The target is a DUF1573 domain-containing protein from Peterkaempfera.

Target sequence: MQGRGNAVKDVELSGVPEDTAHGHPAATVKITNHTDRSASYAVQVDFEDSSGKTVETTVTALRNLGPGQTATLLTFGEKPAAAPTTPKIAKAQRD

Starting antibody Fv, numbered sequentially along each chain: VH: QVQLVQSGAEVKKPGSSVKVSCKVSGGFVRALDVNWVRQAPGQGLEWMGRIEFYYGMANYAQKFQGRVTITADESTSTAYMELSSLRSEDTAVYYCARPPTGLVPDIWGQGTMVTVSS VL: DIQMTQSPSSLSASVGDRVTITCQASQDVDDDVNWYQHKPGKAPNLLISDASKLQTGVPSRFSGSGSGTHFTFTISSLQPEDIATYYCQHYDIGLGSTFGQGTKLEIK

In silico complex, binder last:
């Protein structure tokens, strides 16, 4: 396999409690390895405002997730957000 | 605004270890990755590894696996890079850096000179 | 690890010249390539991200293009302050990175 495979279908985003996010864009990144081999994951999350404009982008990564296993990671934007943002998967790669 | 301030220059003997600190100020450290890059005299830039503050999870370049340890302390907003079994070819300027994430600009520490000599 | 091979290793050009530097990746890296400027005594400075995305505050004479394995960095009209060593860098989103060996640019 040349390079990393597209892994968007292995990734699910959800929210983060405010007492953890402290007013910053934040998302819970749930990764399930649907393959039969251990894999490492990298996920880029874009945080969009109400108009669909990206106001911040984050990257998180996980090494050596076993076959069929699920892991949960939190990712945080560096700048506080004046209004709620919606996280979107911009890119997800598995290798 | 985010700033990265590194510990001062060090002179080390072969076979010893060095630990360089990188203090982050003015930012939300849960959101930050810190990367370590070095440059030996007359050589190019060399990526060593990175760490994220929230989980403390690190990744290393294959060349340094087994000799480098990168850690982070969220309570002091400080990342550390420790390189063991030093050799003369480890003489270099060591940088910590926060890579850009979307609209957030690239930021580098001032560099730390580590000299390894007998 | 992915290898990044830069060409040329050094380059001497006059103010106003168009300067081109190339970088070859050992395998397909999509557009995950950055370009840095590094001046003596200073930290590296990111100019281009994701092959072609000009960073805020970077003059428009700098540009980048490419995808897959072949990448090009261009200075459309060389200025005296552009004396530096330039590096391409592949990054693996959150997992790792490799720099090219660098191109030393001098002004004649």
């Amino acid at each position: 396999m040349q390079g990393r495979g597209n892994a968007v279908k292995d990734v699910e985003l959800s929210g983060v409690p405010e007492d953890t996010a402290h007013g910053h864009p934040a998302a819970t990144v749930k990764i399930t390895n649907h393959t039969d081999r251990s894999a490492s994951y990298a996920v880029q999350v874009d945080f969009e405002d109400s108009s669909g404009k990206t106001v911040e982008t984050t990257v998180t990564a996980l090494r050596n997730l076993g076959p069929g296993q699920t892991a949960t990671l939190l990712t945080f934007g560096e700048k506080p957000a004046a209004a709620p943002t919606t996280p979107k998967i911009a890119k997800a790669q598995r290798d | 605004q985010v700033q990265l301030v590194q510990s001062g220059a060090e002179v080390k003997k072969p076979g010893s270890s060095v630990k360089v600190s990188c203090k982050v100020s003015g930012g939300f450290v849960r959101a930050l990755d810190v990367n370590w890059v070095r440059q030996a005299p007359g050589q190019g830039l060399e990526w060593m590894g990175r760490i994220e503050f929230y989980y403390g999870m690190a990744n290393y370049a294959q060349k340094f696996q087994g000799r480098v340890t990168i850690t982070a302390d969220e309570s002091t907003s400080t990342a550390y890079m420790e390189l063991s079994s030093l050799r003369s070819e480890d003489t270099a300027v060591y940088y910590c850096a926060r890579p850009p994430t979307g609209l957030v600009p690239d930021i580098w520490g001032q560099g730390t000179m580590v000299t390894v000599s007998s | 690890d992915i290898q990044m091979t830069q060409s040329p290793s050094s380059l001497s050009a006059s103010v106003g010249d168009r300067v081109t530097i190339t970088c070859q990746a050992s395998q397909d890296v999509d557009d995950d390539v950055n370009w840095y400027q590094h001046k003596p005594g200073k930290a590296p400075n990111l100019l281009i991200s994701d092959a072609s995305k000009l960073q805020t505050g970077v003059p428009s004479r700098f540009s980048g293009s490419g995808s897959g394995t072949h990448f090009t960095f261009t200075i459309s009209s060389l200025q005296p302050e552009d004396i530096a060593t330039y590096y391409c860098q592949h990054y693996d989103i959150g997992l790792g990175s490799t720099f090219g060996q660098g191109t030393k640019l001098e002004i004649k």

All structures and outcomes here are computed, so they predict binding and do not measure it.

What happens when the starting design takes heavy-chain F28L and L103F?

The variant is expected to be a weaker binder, and the starting design remains the parent. There, F28 in CDR-H1 rests against target H22, H24 and F76, while L103 in CDR-H3 meets target V55. Leucine may cover the aromatic patch less well, or phenylalanine may crowd V55, but the variant's placement is too uncertain to tell.

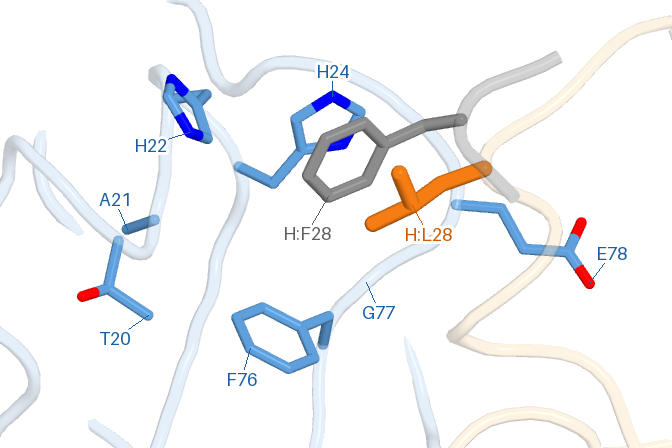
Heavy-chain F28L near target H22, H24 and F76, with the old side chain gray, the new one orange and target residues blue. These views use one predicted model apiece and draw its polar contacts as dashes; the discussion ignores those that don't recur across predictions.

How do heavy-chain F28V and Y54R fare together?

They are expected to reduce affinity sharply and are not kept. In the parent, both F28 and the CDR-H2 residue Y54 lean on target F76, and Y54 also covers target L74. No reliable complex emerges for the variant. Shrinking one ring to valine and trading the other for a charged arginine plausibly leaves this nonpolar surface poorly matched.

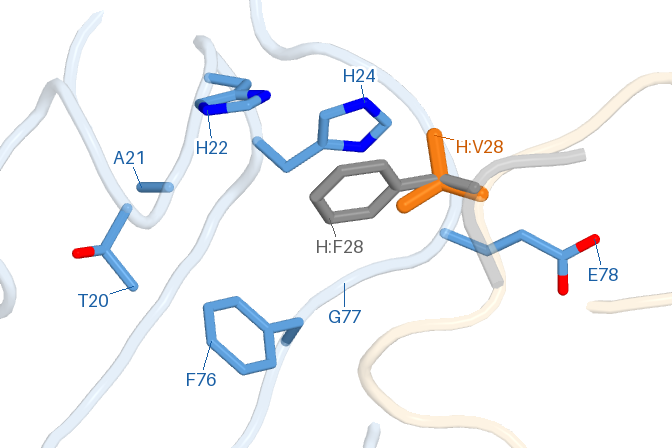
Heavy-chain F28V, laid onto the parent's pose, near target H22, H24 and F76.

What about heavy-chain R30F with Y55L?

This pair scores far below the parent, which stays. R30 in CDR-H1 hydrogen-bonds to the backbone of target T20 and lies against F76. Y55 in CDR-H2 contacts target L73 and L74 and hydrogen-bonds to the L74 backbone. Neither new side chain can form such bonds, which may matter, although the modelled complex is too doubtful to show a cause.

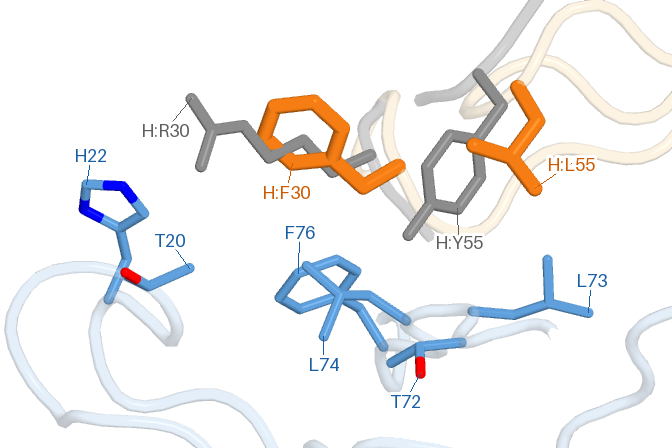
Heavy-chain Y55L and R30F beside target T20, L73, L74 and F76.

What comes of heavy-chain V104R and light-chain L95F?

The variant is expected to be a stronger binder and becomes the parent. In CDR-H3, V104 simply touches target E78. Arginine keeps that contact and reaches a salt bridge with target E56, at the price of approaching the like charge of K79. In CDR-L3, position 95 shifts from target A42 and A61 to S40, Y41 and A42, where a flat ring may suit the strand's surface. Either substitution could account for the gain.

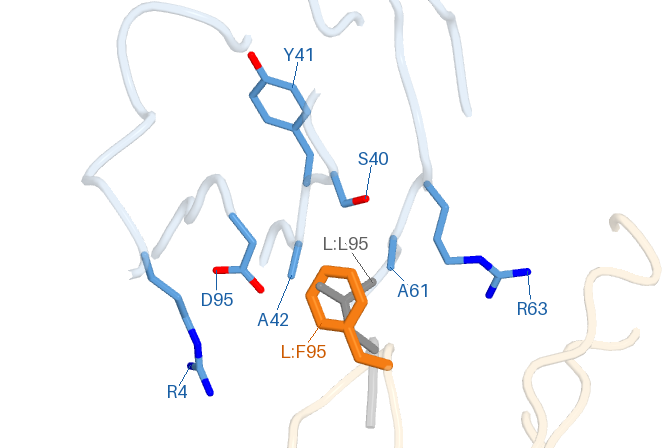
Light-chain L95F among target S40, Y41, A42 and A61.

Do heavy-chain N59I and light-chain D92E make a difference?

Predicted affinity is essentially unchanged, and neither is adopted. Isoleucine at CDR-H2 position 59 settles against target R63, which asparagine only grazes. The longer glutamate in CDR-L3 preserves the salt bridge to target R4 and adds packing there. Meanwhile, heavy-chain R104 loses its bridge to target E56 and moves away from K79, so gains and losses may cancel.

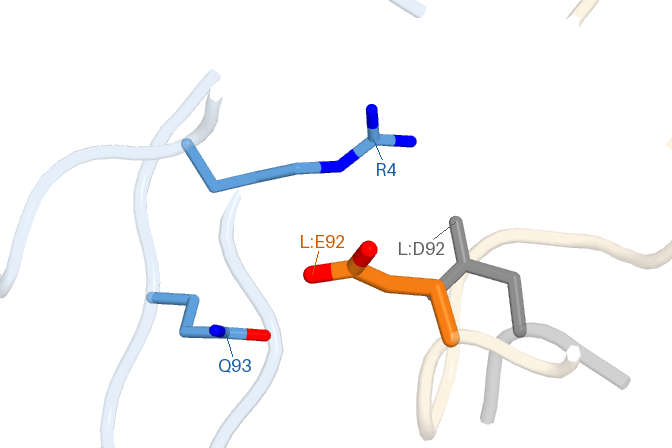
Light-chain D92E next to target R4 and Q93.

How does the parent respond to heavy-chain A31I and M57W?

The result is expected to be a much weaker binder and is set aside. A31 in CDR-H1 sits against target F76, G77 and E78, and M57 in CDR-H2 touches target L62. Both substitutions add bulk where contact already exists. Crowding is a reasonable guess, but there is no trustworthy structure of the variant to check it against.

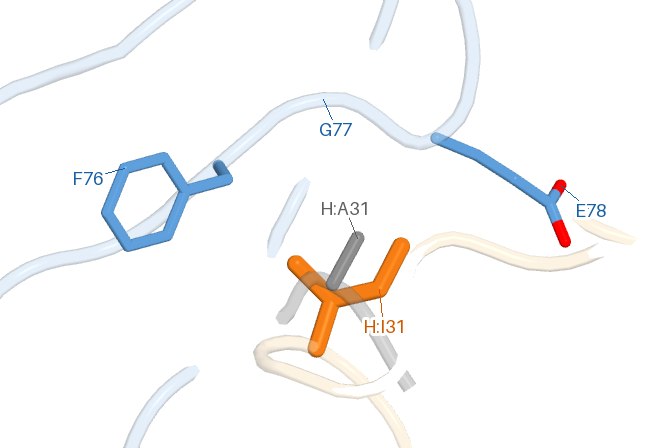
Heavy-chain A31I facing target F76, G77 and E78.

What is the effect of heavy-chain Y54I and T101L?

Together they are expected to enhance affinity greatly, and both pass into the new parent. Isoleucine retains the tyrosine's contacts with target L74 and F76, so a ring appears unnecessary there. In CDR-H3, T101 has no consistent partner, whereas leucine lies along target T57, T58 and V59. That added nonpolar burial is a likely contributor, though it is not tested alone. The gain comes even as heavy-chain F28 lets go of target H22, and heavy-chain R30 of target T20 and F76.

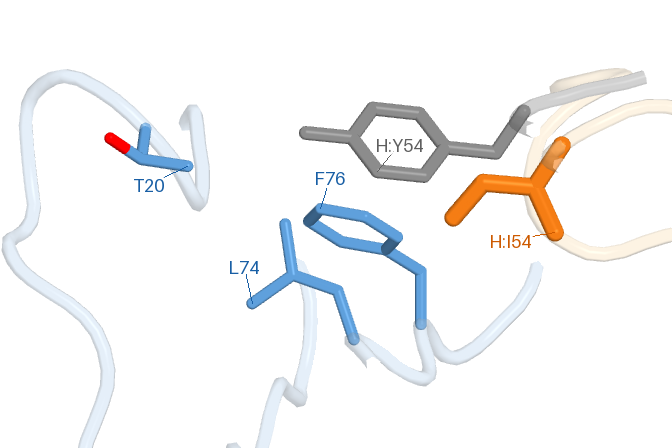
Heavy-chain Y54I against target L74 and F76.

Where do heavy-chain Y55V and light-chain I93T lead?

The variant scores about level with the parent, which is retained. Valine gives up the hydrogen bond to the target L74 backbone and only brushes T60, A61 and L73. Threonine in CDR-L3, branched like isoleucine, still meets target Q44 and V59. Heavy-chain E52 gains a hydrogen bond to target T60 and heavy-chain R30 returns to F76, which may make up for the missing tyrosine.

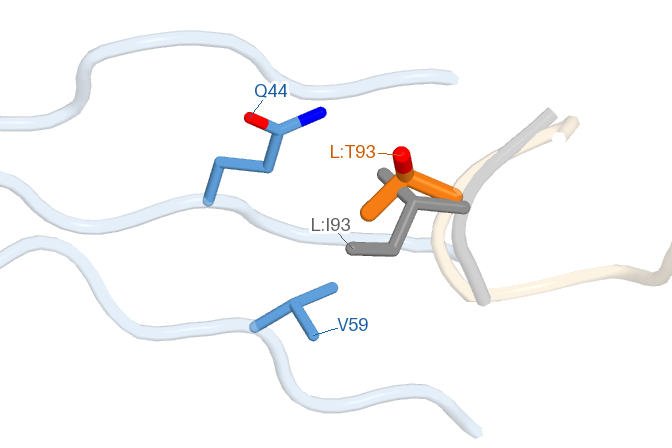
Light-chain I93T beside target Q44 and V59.

And light-chain D32Y combined with I93L?

Little change in affinity is expected, so the parent stands. Tyrosine in CDR-L1 replaces the salt bridge to target K91 with a hydrogen bond and lies against target K91 and Q93. Leucine keeps target Q44 and V59 and extends to that same pair of residues. The broader contact may do no more than repay the lost charge pairing.

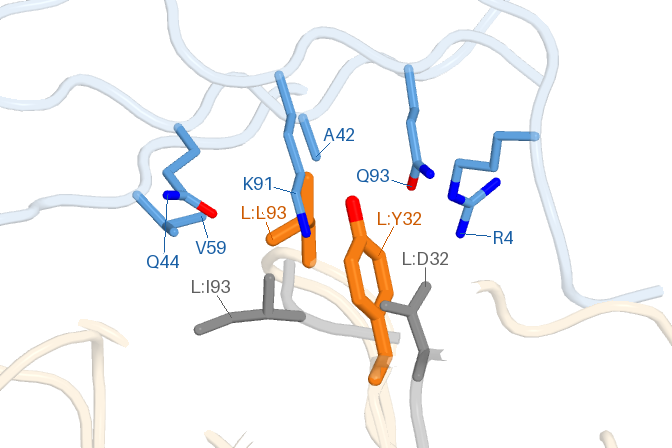
Light-chain I93L and D32Y near target Q44, V59, K91 and Q93.

What follows from heavy-chain R98Y and light-chain F95M?

They are expected to reduce affinity, and both are dropped. R98, at the base of CDR-H3, forms a salt bridge with target E78, which the neutral tyrosine scarcely reaches. Heavy-chain R104, also paired with E78 in this parent, loses its bridge too. Flexible methionine only skims target S40, Y41 and A42, where phenylalanine sits firmly. New heavy-chain contacts, from V2 to target E78 and from L103 to target V55, apparently fall short of compensating.

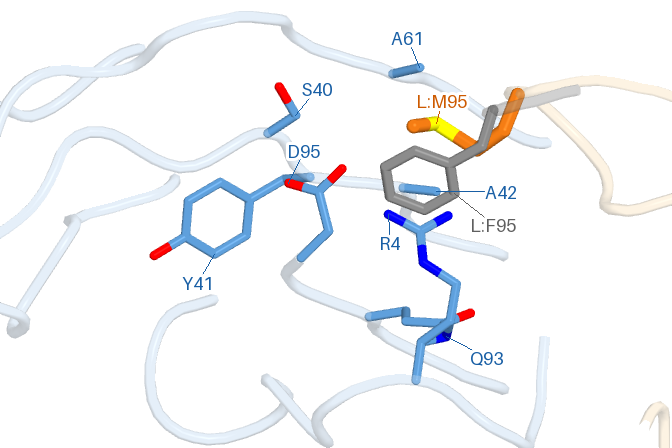
Light-chain F95M near target R4, S40, Y41 and A42.

How does a variant with heavy-chain Y55R and R98S plus light-chain F95L compare?

It scores far below the parent and goes no further. Arginine at 55 stays on target L73 but moves its hydrogen bond from the L74 backbone to that of A61, and heavy-chain M57 leaves target L62. Serine at 98 has no lasting contact, while heavy-chain R104 switches from target E78 to E56. Leucine at 95 slips off target S40, Y41 and A42. Losing the E78 salt bridges and the ring's packing probably matters here, as in the previous variant.

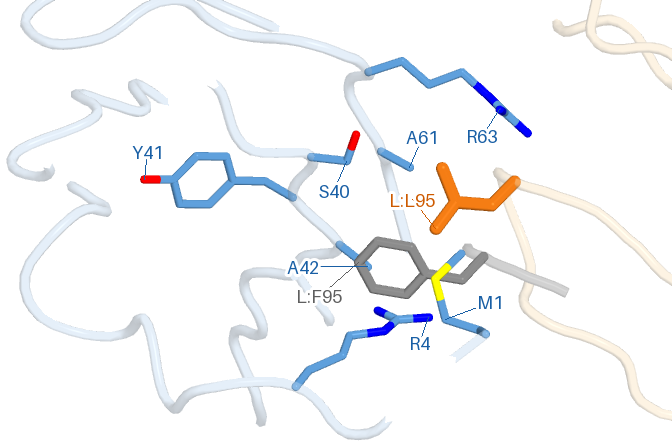
Light-chain F95L with target S40, Y41, A42, A61 and R63.

What do heavy-chain R30K and G102K do alongside light-chain G96S?

The combination is expected to enhance affinity, and the new parent carries all three. G102 in CDR-H3 hardly meets target T57, but lysine lies along it and ends in a salt bridge with target D46. K30 rests on target F76, which arginine only brushes in the parent, and light-chain position 96 stays without a regular partner. Heavy-chain L101 releases target T57 and T58, L103 settles onto target T54 and V55, and E52 hydrogen-bonds to the target A61 backbone. The new charge pair is an attractive explanation, though its share is unknown.

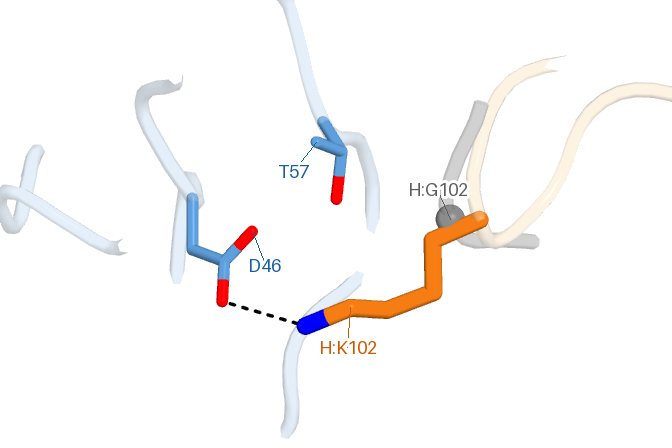
Heavy-chain G102K beside target D46 and T57.

What if heavy-chain F28V is paired with I54S?

A much weaker binder is expected, leaving the parent in place. Valine still touches target H24 but no longer reaches F76, and the small, polar serine loses both L74 and F76. Heavy-chain A31 also comes away from target F76 and E78, and L32 from E78. Uncovering F76 seems to loosen this whole side of the interface.

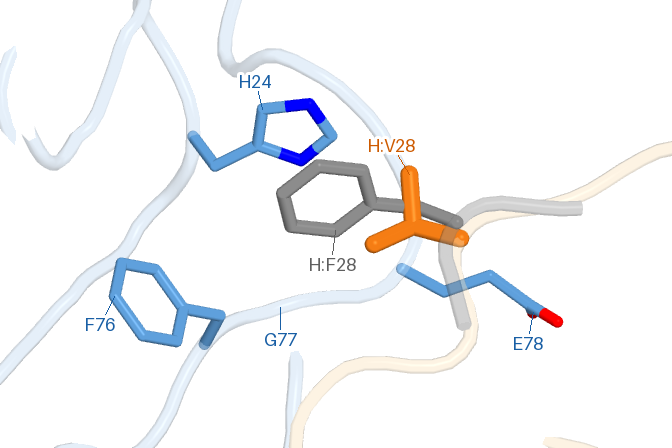
Heavy-chain F28V near target H24 and F76.

How do heavy-chain R98A and light-chain V29I and G94D turn out?

They are expected to reduce affinity severely, and none is carried forward. Alanine removes position 98's salt bridge to target E78. Isoleucine in CDR-L1 loses valine's faint contact with target M1. Aspartate in CDR-L3 brings a charge to where glycine skirts the nonpolar target A42, V59 and A61, and itself only grazes A42. Light-chain F95 slides from target S40 and Y41 toward V59, and heavy-chain E52 loses its bond to the A61 backbone. Several of these changes could contribute.

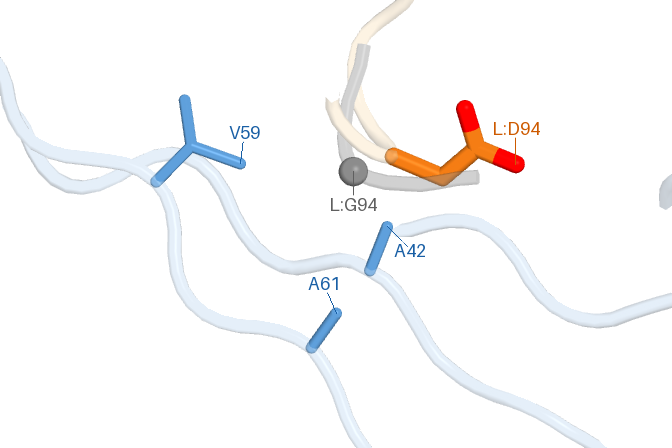
Light-chain G94D near target A42, V59 and A61.

What happens with heavy-chain L101F and light-chain I93V?

This variant scores below the parent and is not taken up. Phenylalanine spreads from target V59 to Q44 and T57, while the shorter valine keeps V59 but loses Q44. Heavy-chain K102 no longer pairs with target D46, heavy-chain L32 leaves target E78, and light-chain F95 leaves target Q93. The ring may disturb the neighboring lysine, costing more than its wider contact earns.

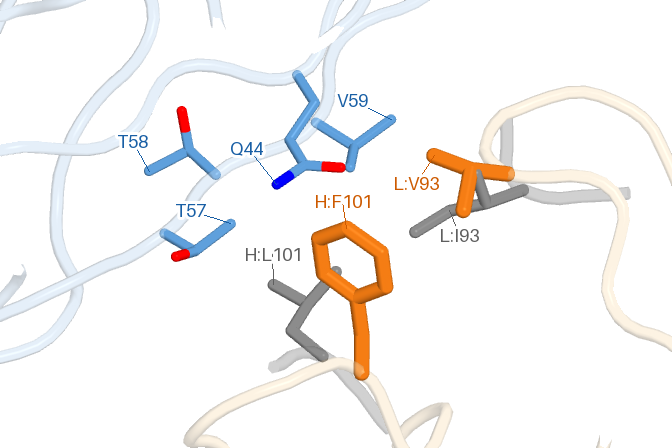
Heavy-chain L101F and light-chain I93V around target Q44, T57 and V59.

What is predicted for heavy-chain F28E with light-chain D92E?

The pair is expected to reduce affinity by a wide margin, so the parent is kept. E28 holds on to target H24 and makes a backbone hydrogen bond with E78, but it abandons F76 and puts a negative charge near that acidic residue. Heavy-chain A31 loses target F76, heavy-chain L32 loses E78, and light-chain I93 loses Q44. E92 keeps the salt bridge to target R4 and appeared in an earlier variant that scored level, making F28E the likelier cause.

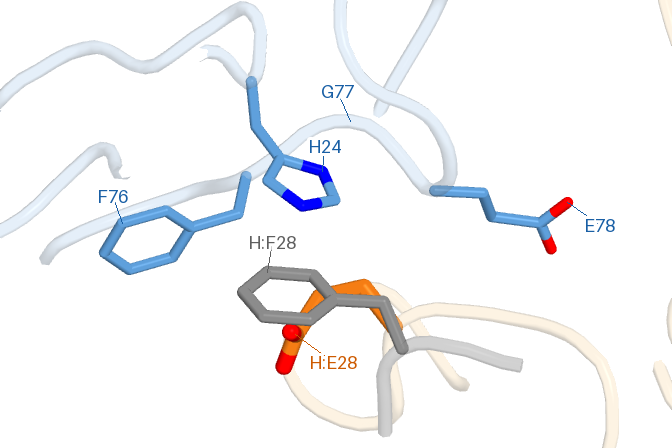
Heavy-chain F28E among target H24, F76, G77 and E78.

The best design overall carries heavy-chain R30K, Y54I, T101L, G102K and V104R with light-chain L95F and G96S. Its interface is modelled with confidence, and it is expected to be a far stronger binder than the starting design.

Final sequence: VH: QVQLVQSGAEVKKPGSSVKVSCKVSGGFVKALDVNWVRQAPGQGLEWMGRIEFIYGMANYAQKFQGRVTITADESTSTAYMELSSLRSEDTAVYYCARPPLKLRPDIWGQGTMVTVSS VL: DIQMTQSPSSLSASVGDRVTITCQASQDVDDDVNWYQHKPGKAPNLLISDASKLQTGVPSRFSGSGSGTHFTFTISSLQPEDIATYYCQHYDIGFSSTFGQGTKLEIK

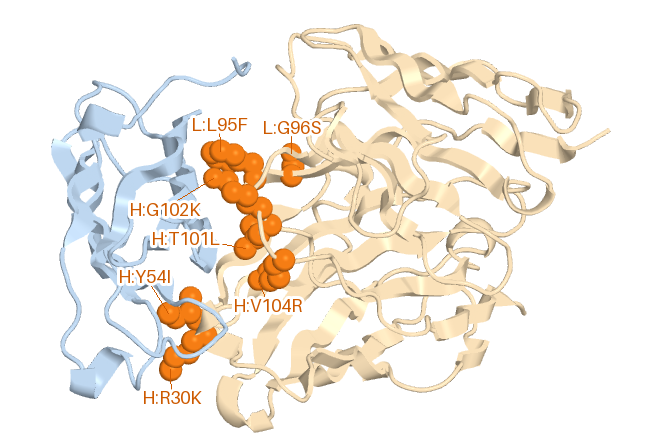
The whole final complex, with the target pale blue, the binder pale orange and side chains that differ from the start as orange spheres.

What does this target want from a binder?

The predictions favor nonpolar cover for target F76 and L74, supplied by an aromatic ring at heavy-chain 28, isoleucine at 54 and a small residue at 31. They also favor leucine at heavy-chain 101 over target V59, and phenylalanine at light-chain 95 along target S40, Y41 and A42. Around these patches they favor matched charges: heavy-chain R98 and R104 for target E78, heavy-chain K102 for target D46, and an acid at light-chain 92 for target R4. Light-chain 32 and 93 and heavy-chain 59 appear more forgiving, and heavy-chain 55 accepts valine in one combination.

The predictions argue against replacing heavy-chain F28 or R98, putting serine or arginine at heavy-chain 54, enlarging heavy-chain 31 and 57 together, and giving up the ring at light-chain 95. Because every variant combines substitutions, these preferences are inferred from patterns across variants, with no single position tested alone.